The binder covers a mixed surface on its target, an N-acetyltransferase domain-containing protein: a hydrophobic pocket between helices and a loop, a stretch of strands where glycines leave room for large side chains, and a border carrying arginines and an exposed tyrosine. The binder is a nanobody that reaches most of this surface with CDR3, while CDR2 and the framework meet the region around the tyrosine.

Target sequence: MNALTSERSRTAIRPGPGPCPVIETKRLVLRPHSRSDAEAIAQSLGDFQVARMLARVPAPYDQQDALDWLASQTSGLTPDWTLAITTGDDVHIGCIGIELRHGQWHVGYWLNRFYWGKGLASEAAYAAIERFFRRMPEITLHSGVFADNPGSLKVQEKLGFQITGCSQVYALARNAMVAHIETRLSAADLRRPN

Starting nanobody sequence: EVQLLESGGGEVQPGGSLRLSCAASGFTLSNYLSSWYRQAPGKQREWVSVITDEGIINYAESVKGRFTISRDNAKNTLYLQMSSLRAEDTAVYYCAKDEGTSYLFPFYYWGQGTLVTVKP

The predicted pose of the binder on its target:
Amino acid sequence: MNALTSERSRTAIRPGPGPCPVIETKRLVLRPHSRSDAEAIAQSLGDFQVARMLARVPAPYDQQDALDWLASQTSGLTPDWTLAITTGDDVHIGCIGIELRHGQWHVGYWLNRFYWGKGLASEAAYAAIERFFRRMPEITLHSGVFADNPGSLKVQEKLGFQITGCSQVYALARNAMVAHIETRLSAADLRRPN
Amino acid sequence: EVQLLESGGGEVQPGGSLRLSCAASGFTLSNYLSSWYRQAPGKQREWVSVITDEGIINYAESVKGRFTISRDNAKNTLYLQMSSLRAEDTAVYYCAKDEGTSYLFPFYYWGQGTLVTVKP
Repeated sequence: MNALTSERSRTAIRPGPGPCPVIETKRLVLRPHSRSDAEAIAQSLGDFQVARMLARVPAPYDQQDALDWLASQTSGLTPDWTLAITTGDDVHIGCIGIELRHGQWHVGYWLNRFYWGKGLASEAAYAAIERFFRRMPEITLHSGVFADNPGSLKVQEKLGFQITGCSQVYALARNAMVAHIETRLSAADLRRPN
Repeated sequence: EVQLLESGGGEVQPGGSLRLSCAASGFTLSNYLSSWYRQAPGKQREWVSVITDEGIINYAESVKGRFTISRDNAKNTLYLQMSSLRAEDTAVYYCAKDEGTSYLFPFYYWGQGTLVTVKP
């Protein structure tokens, strides 16, 4: 490498948050995904009630879809954190991701429907976001929630996300445009749930 | 390298017609969800129309019956035929390609936009 790649004389952006971590919480272990997660992902996203709340998850969803997604997430080609949400015995129950696209960091998450309503999404998201902000304290995280997803809206409210607008997004599972509430979060606004 | 180049914008009278084109390079257009969005000054970007890789087409209610999305796979080009144009259709029109790498957020590659002005 040489000085021709200097990054300090422009809008300096840190290279990234470091490798995708392992994070323990009260009830969960967040860890990098592996190919062995494919079956659990396919079972979880094969549930239309889960898939319909995500813009880019097709329906029906099968194990080959999960394997293709895992190949992209384990390639090492992006700075993203795409963490498996697991119980204490390594049972995969969902995903929390913090992804860089087009110069902006975005956060999204999903849980297997059986695990909804127990505060687990908030617990996982807080842990991942708090760790991310330790590494990247000046970054604003962007997110969004379909307007008909009150559970995720509550998760974002608890964590301190602020609504910034509304848009329309094509949802693959529904084959329809769906209203999408846009949000953002700074490190200063982050709140511990409960 | 993914590139999207919109053209065909301009000034038009109310009730008039325009055809927008989006020439795509660096990828095969028919393999991806592609869409038109528009943004009027001071307003948030809004969706106009979509065509999926499987050929499913949909429109925003405000343009249904007046706009037609299509693509020409041989030319790798997306089109938006606009008719019965109204003042509220004045906006910069963008074509967008689904980025395709995230389940968690809908990321798009965007063109530079082409301005459509419908005279009052």

Residues are numbered sequentially along each chain, not by an antibody scheme. All structures and binding changes described here are computational predictions, not observations. Each design is made from, and compared with, the best one so far, called the parent.

## Design 1: position 50

What does Val50→Ala do in CDR2? It is predicted to diminish binding. Valine rests against target Tyr170, and alanine is probably too short to do so, although the variant cannot be placed reliably on the target.

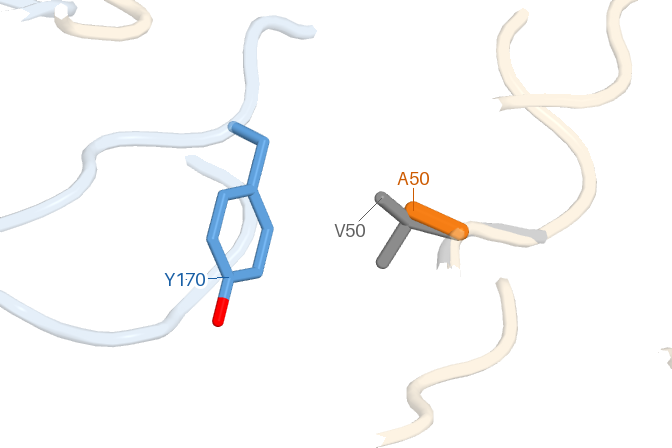
Val50→Ala is laid onto the parent's pose beside target Tyr170, with the old side chain gray, the new one orange and the target blue. These views use one predicted model apiece and draw its polar contacts as dashes; the discussion ignores those that don't recur across predictions.

## Design 2: position 105

How does Phe105→Thr fare in CDR3? Predicted binding is weaker. The ring lies against target His106, Ser143 and His180. A small, polar threonine would presumably cover less of this patch, but its modelled pose is uncertain.

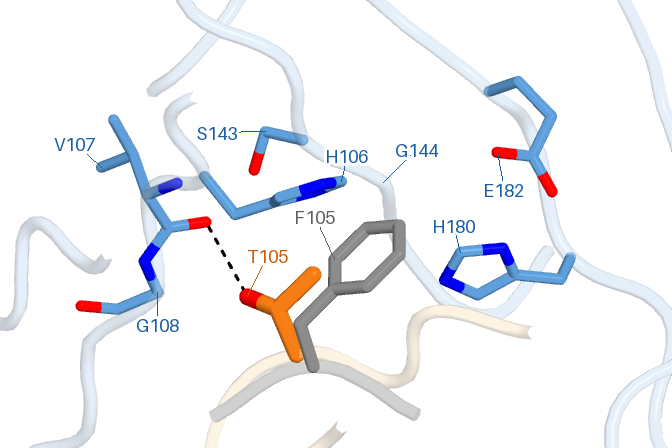
Phe105→Thr is shown among target residues including His106, Ser143 and His180.

## Design 3: position 101

What follows from Thr101→Glu in CDR3? The score is about level, and the starting design remains the parent. Threonine hydrogen-bonds to target Arg101 and, through its backbone, to Gln73. Glutamate only grazes target Trp69 and Gln73, so those bonds seem dispensable in this setting.

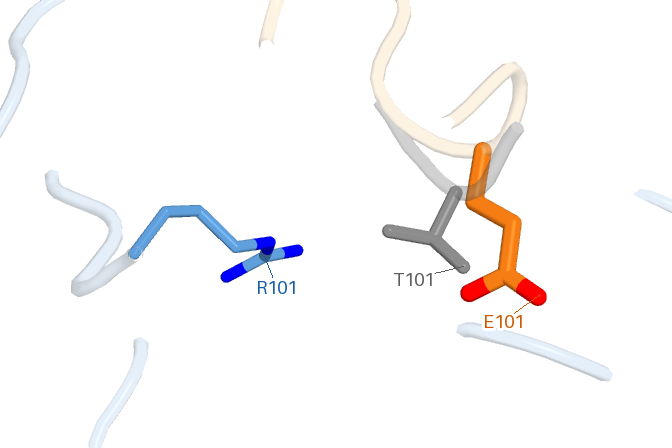
Thr101→Glu appears beside target Arg101.

## Design 4: position 104

What is the effect of Leu104→Tyr in CDR3? Predicted binding is far stronger, and this design becomes the parent. Both side chains lie over target Gly97, Glu99, Gly108 and Tyr109, but tyrosine touches Leu54 in place of Cys95. Glycines leave a strand's backbone uncovered, which plausibly suits a broad, flat ring.

The neighbours respond too: binder Tyr103 gains backbone hydrogen bonds to target Ala55 and Arg56, and binder Phe105 reaches target Val107. Binder Leu33 and Pro106 each lose a contact, but the loop as a whole appears better seated.

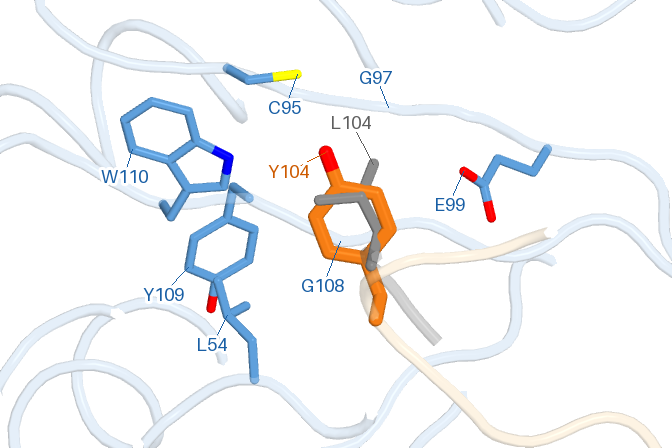
Leu104→Tyr is drawn with target Leu54, Gly97, Gly108, Tyr109 and their neighbours.

## Design 5: position 101

How does Thr101→Glu behave with Tyr104 in place? The predicted effect is now negative. In this parent, threonine bonds to target Arg101 through both side chain and backbone, and glutamate keeps only the backbone bond. An opposite charge nearby does not guarantee a salt bridge, and a replacement's effect can depend on its parent.

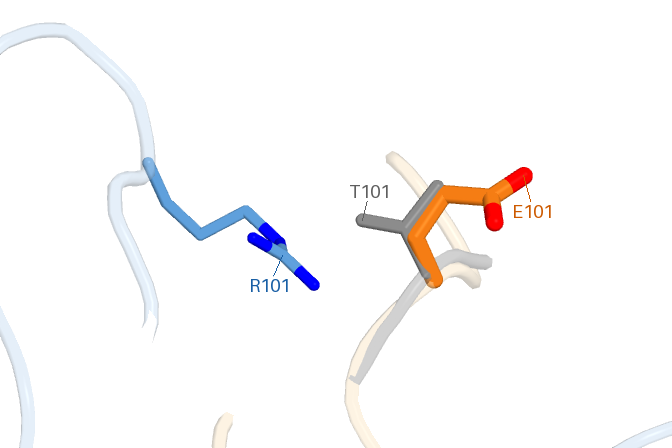
Thr101→Glu is shown next to target Arg101.

## Design 6: positions 52 and 103

What comes of Thr52→Tyr + Tyr103→Phe? Predicted binding is essentially unchanged, so the parent stays. In CDR2, Tyr52 leans on target Leu172, which threonine only brushes. Phe103 loses the hydroxyl's bond to target Tyr61 but stays in the pocket of Leu45, Val57, Tyr61 and Trp69, adding Trp110. The replacements may each be neutral, or they may cancel.

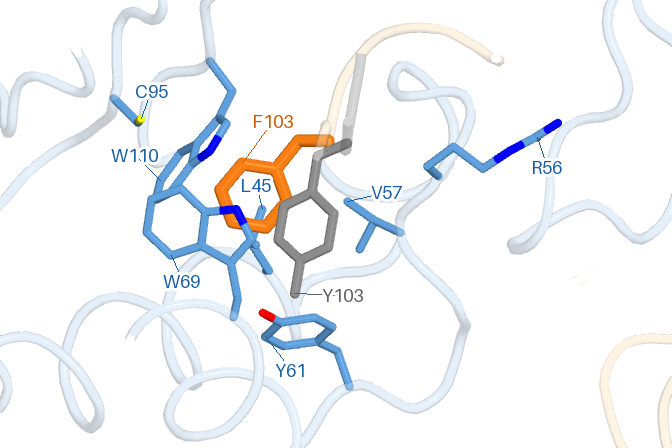
Tyr103→Phe sits among target residues including Leu45, Tyr61, Trp69 and Trp110.

## Design 7: position 98

How does Asp98→Gln in CDR3 compare? It is far inferior by the score. Aspartate forms a salt bridge with target Arg56, whereas neutral glutamine offers a hydrogen bond. Binder Tyr108 also loses its bond to that arginine, while the backbone of binder Gly100 gains one. Hydrogen bonding apparently cannot substitute for the charge pair.

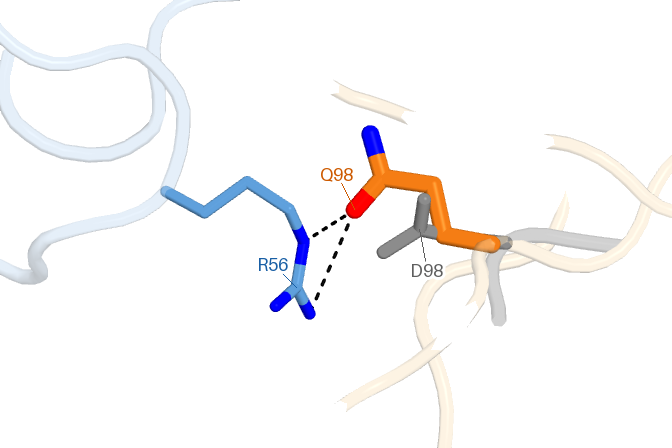
Asp98→Gln is seen beside target Arg56.

## Design 8: position 99

And Glu99→Gln, one residue along? It is predicted to diminish binding greatly. Binder Glu99 touches and hydrogen-bonds to target His102, while glutamine hardly meets His102 or Arg101. Design 6 loses the same His102 contacts without penalty, so they explain little. Removing a negative charge near target Arg101 may matter more.

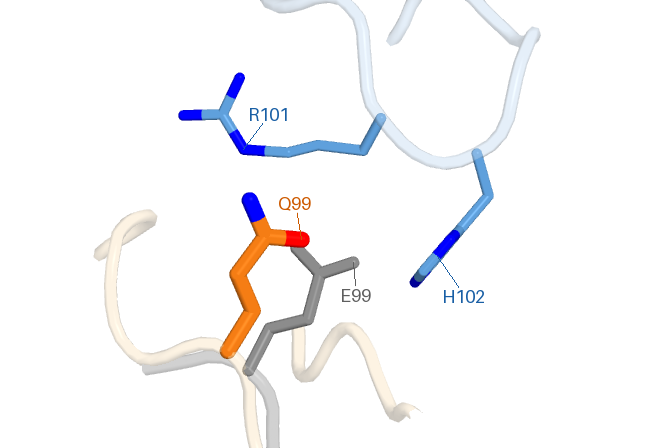
Glu99→Gln appears with target Arg101 and His102.

## Design 9: position 102

What happens with Ser102→Asp in CDR3? Predicted binding is far weaker. Serine hydrogen-bonds to target Glu99, so aspartate would bring two negative charges together. Repulsion is a likely cause, though there is no dependable structure of the variant to check.

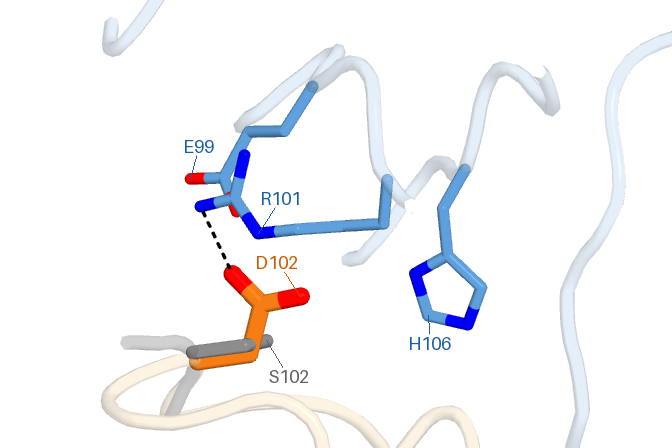
Ser102→Asp is drawn near target Glu99, Arg101 and His106.

## Design 10: positions 52 and 103

Where does Thr52→Ile + Tyr103→Trp rank? It is inferior by the score. Ile52 settles against target Tyr170. Trp103 reaches further target residues, Ile41, Cys95 and Trp110, but loses Tyr61, and binder Glu99 lets go of target His102. Wider hydrophobic contact is not automatically helpful, though neither replacement can be blamed alone.

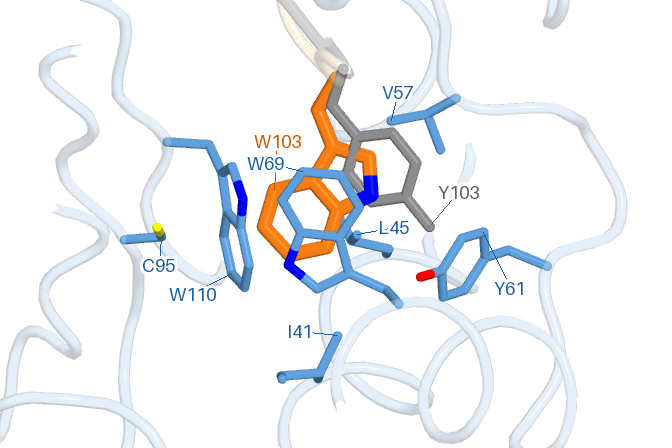
Tyr103→Trp is shown with target residues including Ile41, Tyr61, Trp69 and Trp110.

## Design 11: positions 54 and 101

What does Glu54→Arg + Thr101→Arg do? The pair is predicted to boost binding, and this design becomes the parent. In CDR2, Glu54 has no stable partner, whereas Arg54 forms a salt bridge with target Asp65, lies against Pro58 and bonds to the backbone of Pro60. Reversing the charge plausibly suits this acidic spot.

Binder Arg101 rests against target Arg101 instead of hydrogen-bonding to it, and its backbone bonds to target Gln73. This comparison alone cannot divide the credit.

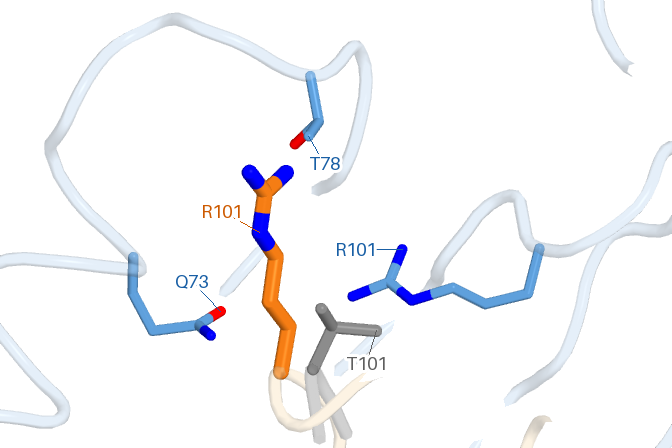
Thr101→Arg appears with target Gln73, Thr78 and Arg101.

## Design 12: positions 102 and 106

How does Ser102→Tyr + Pro106→Asn fare in CDR3? The predicted effect is strongly negative. Tyr102 touches target Arg101 but lacks serine's bond to target Glu99. Asn106 keeps proline's contact with target Val169 and adds Arg56. Binder Arg101, Tyr104 and Phe105 all lose contacts, suggesting that added bulk, lost proline rigidity or both disturb the loop.

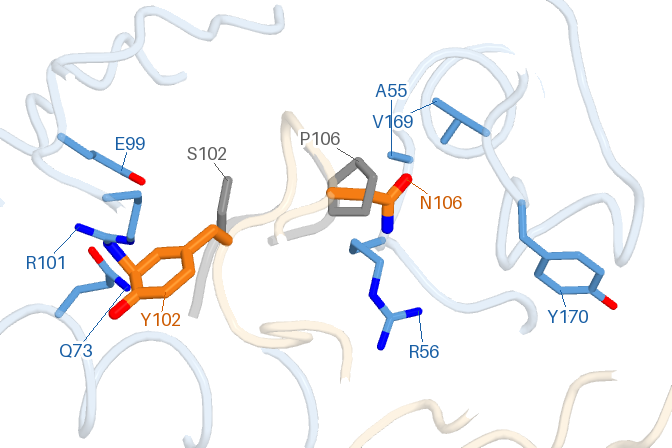
Ser102→Tyr + Pro106→Asn is drawn with target residues including Arg56, Glu99, Arg101 and Val169.

## Design 13: positions 103 and 107

What results from Tyr103→Trp + Phe107→Glu? The predicted effect is about neutral, and the parent stays. Tryptophan again reaches more of the pocket, this time keeping a hydrogen bond to target Tyr61. Glu107 gives up phenylalanine's contact with target His106 and forms a salt bridge with target Arg101. Binder Glu99 loses its own bridge to that arginine, so one charge pair seems simply to displace another.

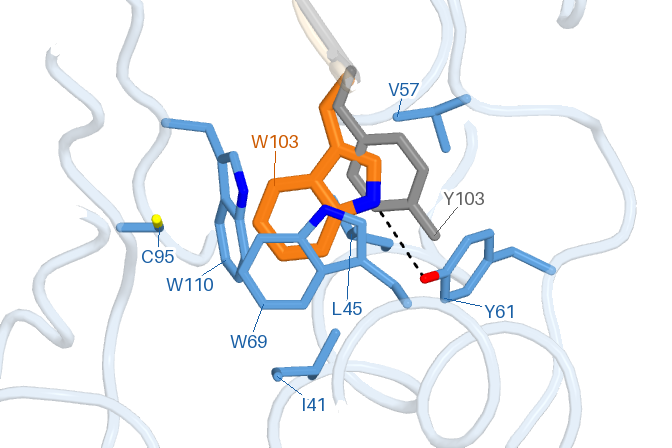
Tyr103→Trp lies among target residues including Leu45, Tyr61 and Trp69.

## Design 14: position 103

What does Tyr103→Phe do alone? The score hardly moves, and tyrosine is retained. Phenylalanine loses target Tyr61, adds Cys95 and Trp110, and preserves the backbone bonds to Ala55 and Arg56. The hydroxyl therefore appears optional.

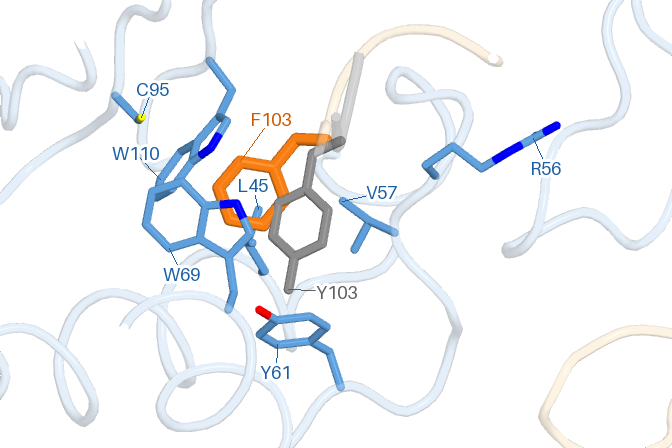
Tyr103→Phe is seen with target residues including Arg56, Tyr61, Cys95 and Trp110.

## Design 15: position 101

What if Arg101→Thr restores the starting residue? Predicted binding is about the same, and the parent keeps arginine. Threonine recovers its hydrogen bonds to target Arg101 in place of the backbone bond to Gln73. Since binder Arg54 is still present, the gain in design 11 appears to come mainly from Glu54→Arg.

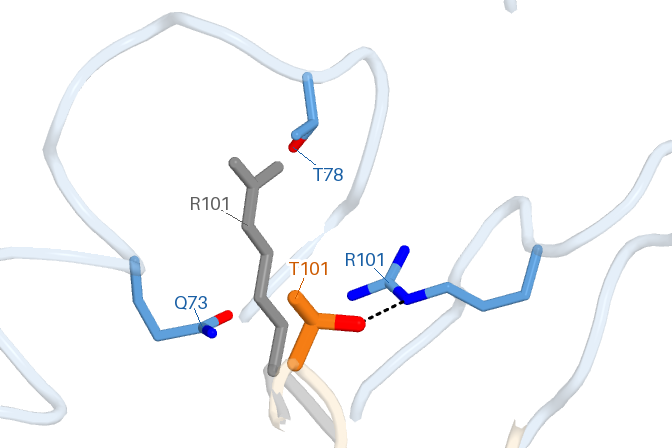
Arg101→Thr is shown near target Gln73, Thr78 and Arg101.

## Design 16: positions 50 and 107

How does Val50→Gln + Phe107→Thr compare? It is far inferior by the score. Gln50 still meets target Tyr170, but brings a polar amide where valine is hydrophobic. Thr107 keeps target Arg101 and exchanges His106 for His102. Binder Trp47, Tyr104 and Phe105 lose contacts, even as other residues gather at target Tyr170. Poorer packing at either site could be responsible.

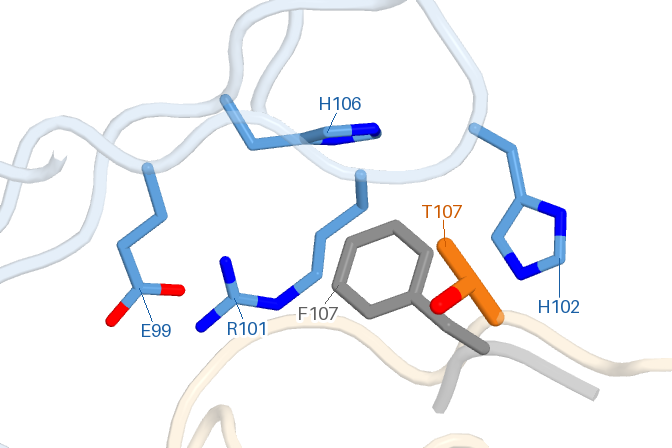
Phe107→Thr appears with target Glu99, Arg101, His102 and His106.

## Design 17: positions 58 and 104

What is the effect of Asn58→Leu + Tyr104→Asn? Predicted binding is much weaker. In CDR2, Leu58 stays on target Tyr170 but loses asparagine's bond to the backbone of Asn175. Asn104 touches target Gly108 and bonds to the backbone of Tyr109, leaving Leu54, Gly97, Glu99 and Trp110 behind. Design 4 makes the missing ring a likely cause, although it is not isolated here.

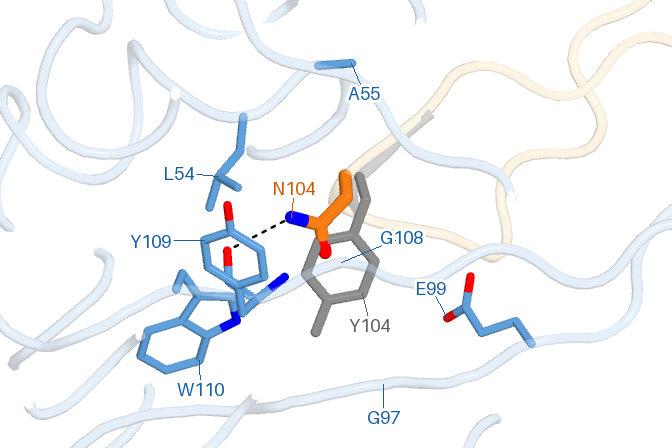
Tyr104→Asn is drawn with target residues including Leu54, Gly97, Gly108 and Tyr109.

## Design 18: position 103

What follows from Tyr103→Ile? There is little predicted change, so the parent stands. Isoleucine keeps target Val57, Trp69 and the backbone bond to Arg56, while losing Leu45, Tyr61 and the bond to Ala55. Partial hydrophobic filling of the pocket seems sufficient.

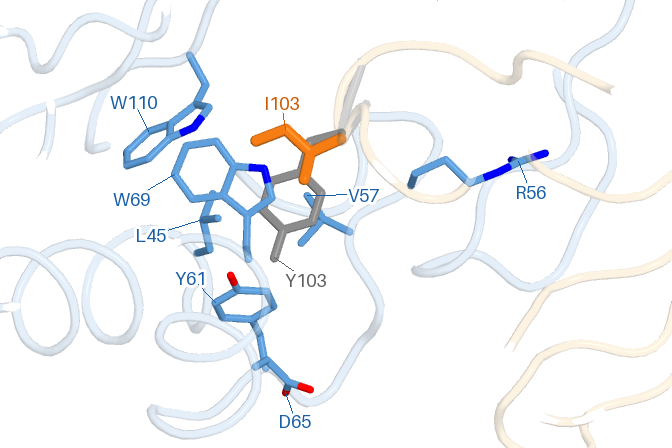
Tyr103→Ile sits among target residues including Arg56, Val57, Tyr61 and Trp69.

## What the predictions favor

The best overall is design 11, which carries Glu54→Arg + Thr101→Arg + Leu104→Tyr relative to the start. Its predicted binding is far stronger than the start's, and its interface is modelled with confidence.

Final nanobody sequence: EVQLLESGGGEVQPGGSLRLSCAASGFTLSNYLSSWYRQAPGKQREWVSVITDRGIINYAESVKGRFTISRDNAKNTLYLQMSSLRAEDTAVYYCAKDEGRSYYFPFYYWGQGTLVTVKP

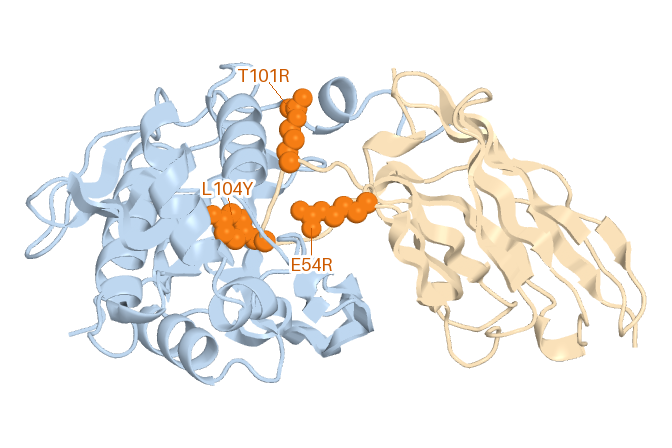
The whole complex shows the target in pale blue and the binder in pale orange, with binder Arg54, Arg101 and Tyr104 as orange spheres.

The predictions favor aromatic rings over the target's strands: tyrosine at binder position 104, across target Gly97 and Gly108, and phenylalanine at 105, against target His106 and His180. Around these they favor matched polar partners: binder Asp98 for target Arg56, binder Glu99 near target Arg101, binder Arg54 for target Asp65, and a small, neutral Ser102 for target Glu99. Binder Val50 supplies hydrophobic contact with target Tyr170.

There is more freedom at binder position 103, where tyrosine, phenylalanine and isoleucine score alike, and at 101, where threonine and arginine do. Binder Asn58, Pro106 and Phe107 are replaced only in pairs, so their individual worth remains open. The predictions argue against shrinking the side chains at 50, 104 or 105, neutralizing the acids at 98 or 99, and introducing an acid at 102 or, with Tyr104 present, at 101.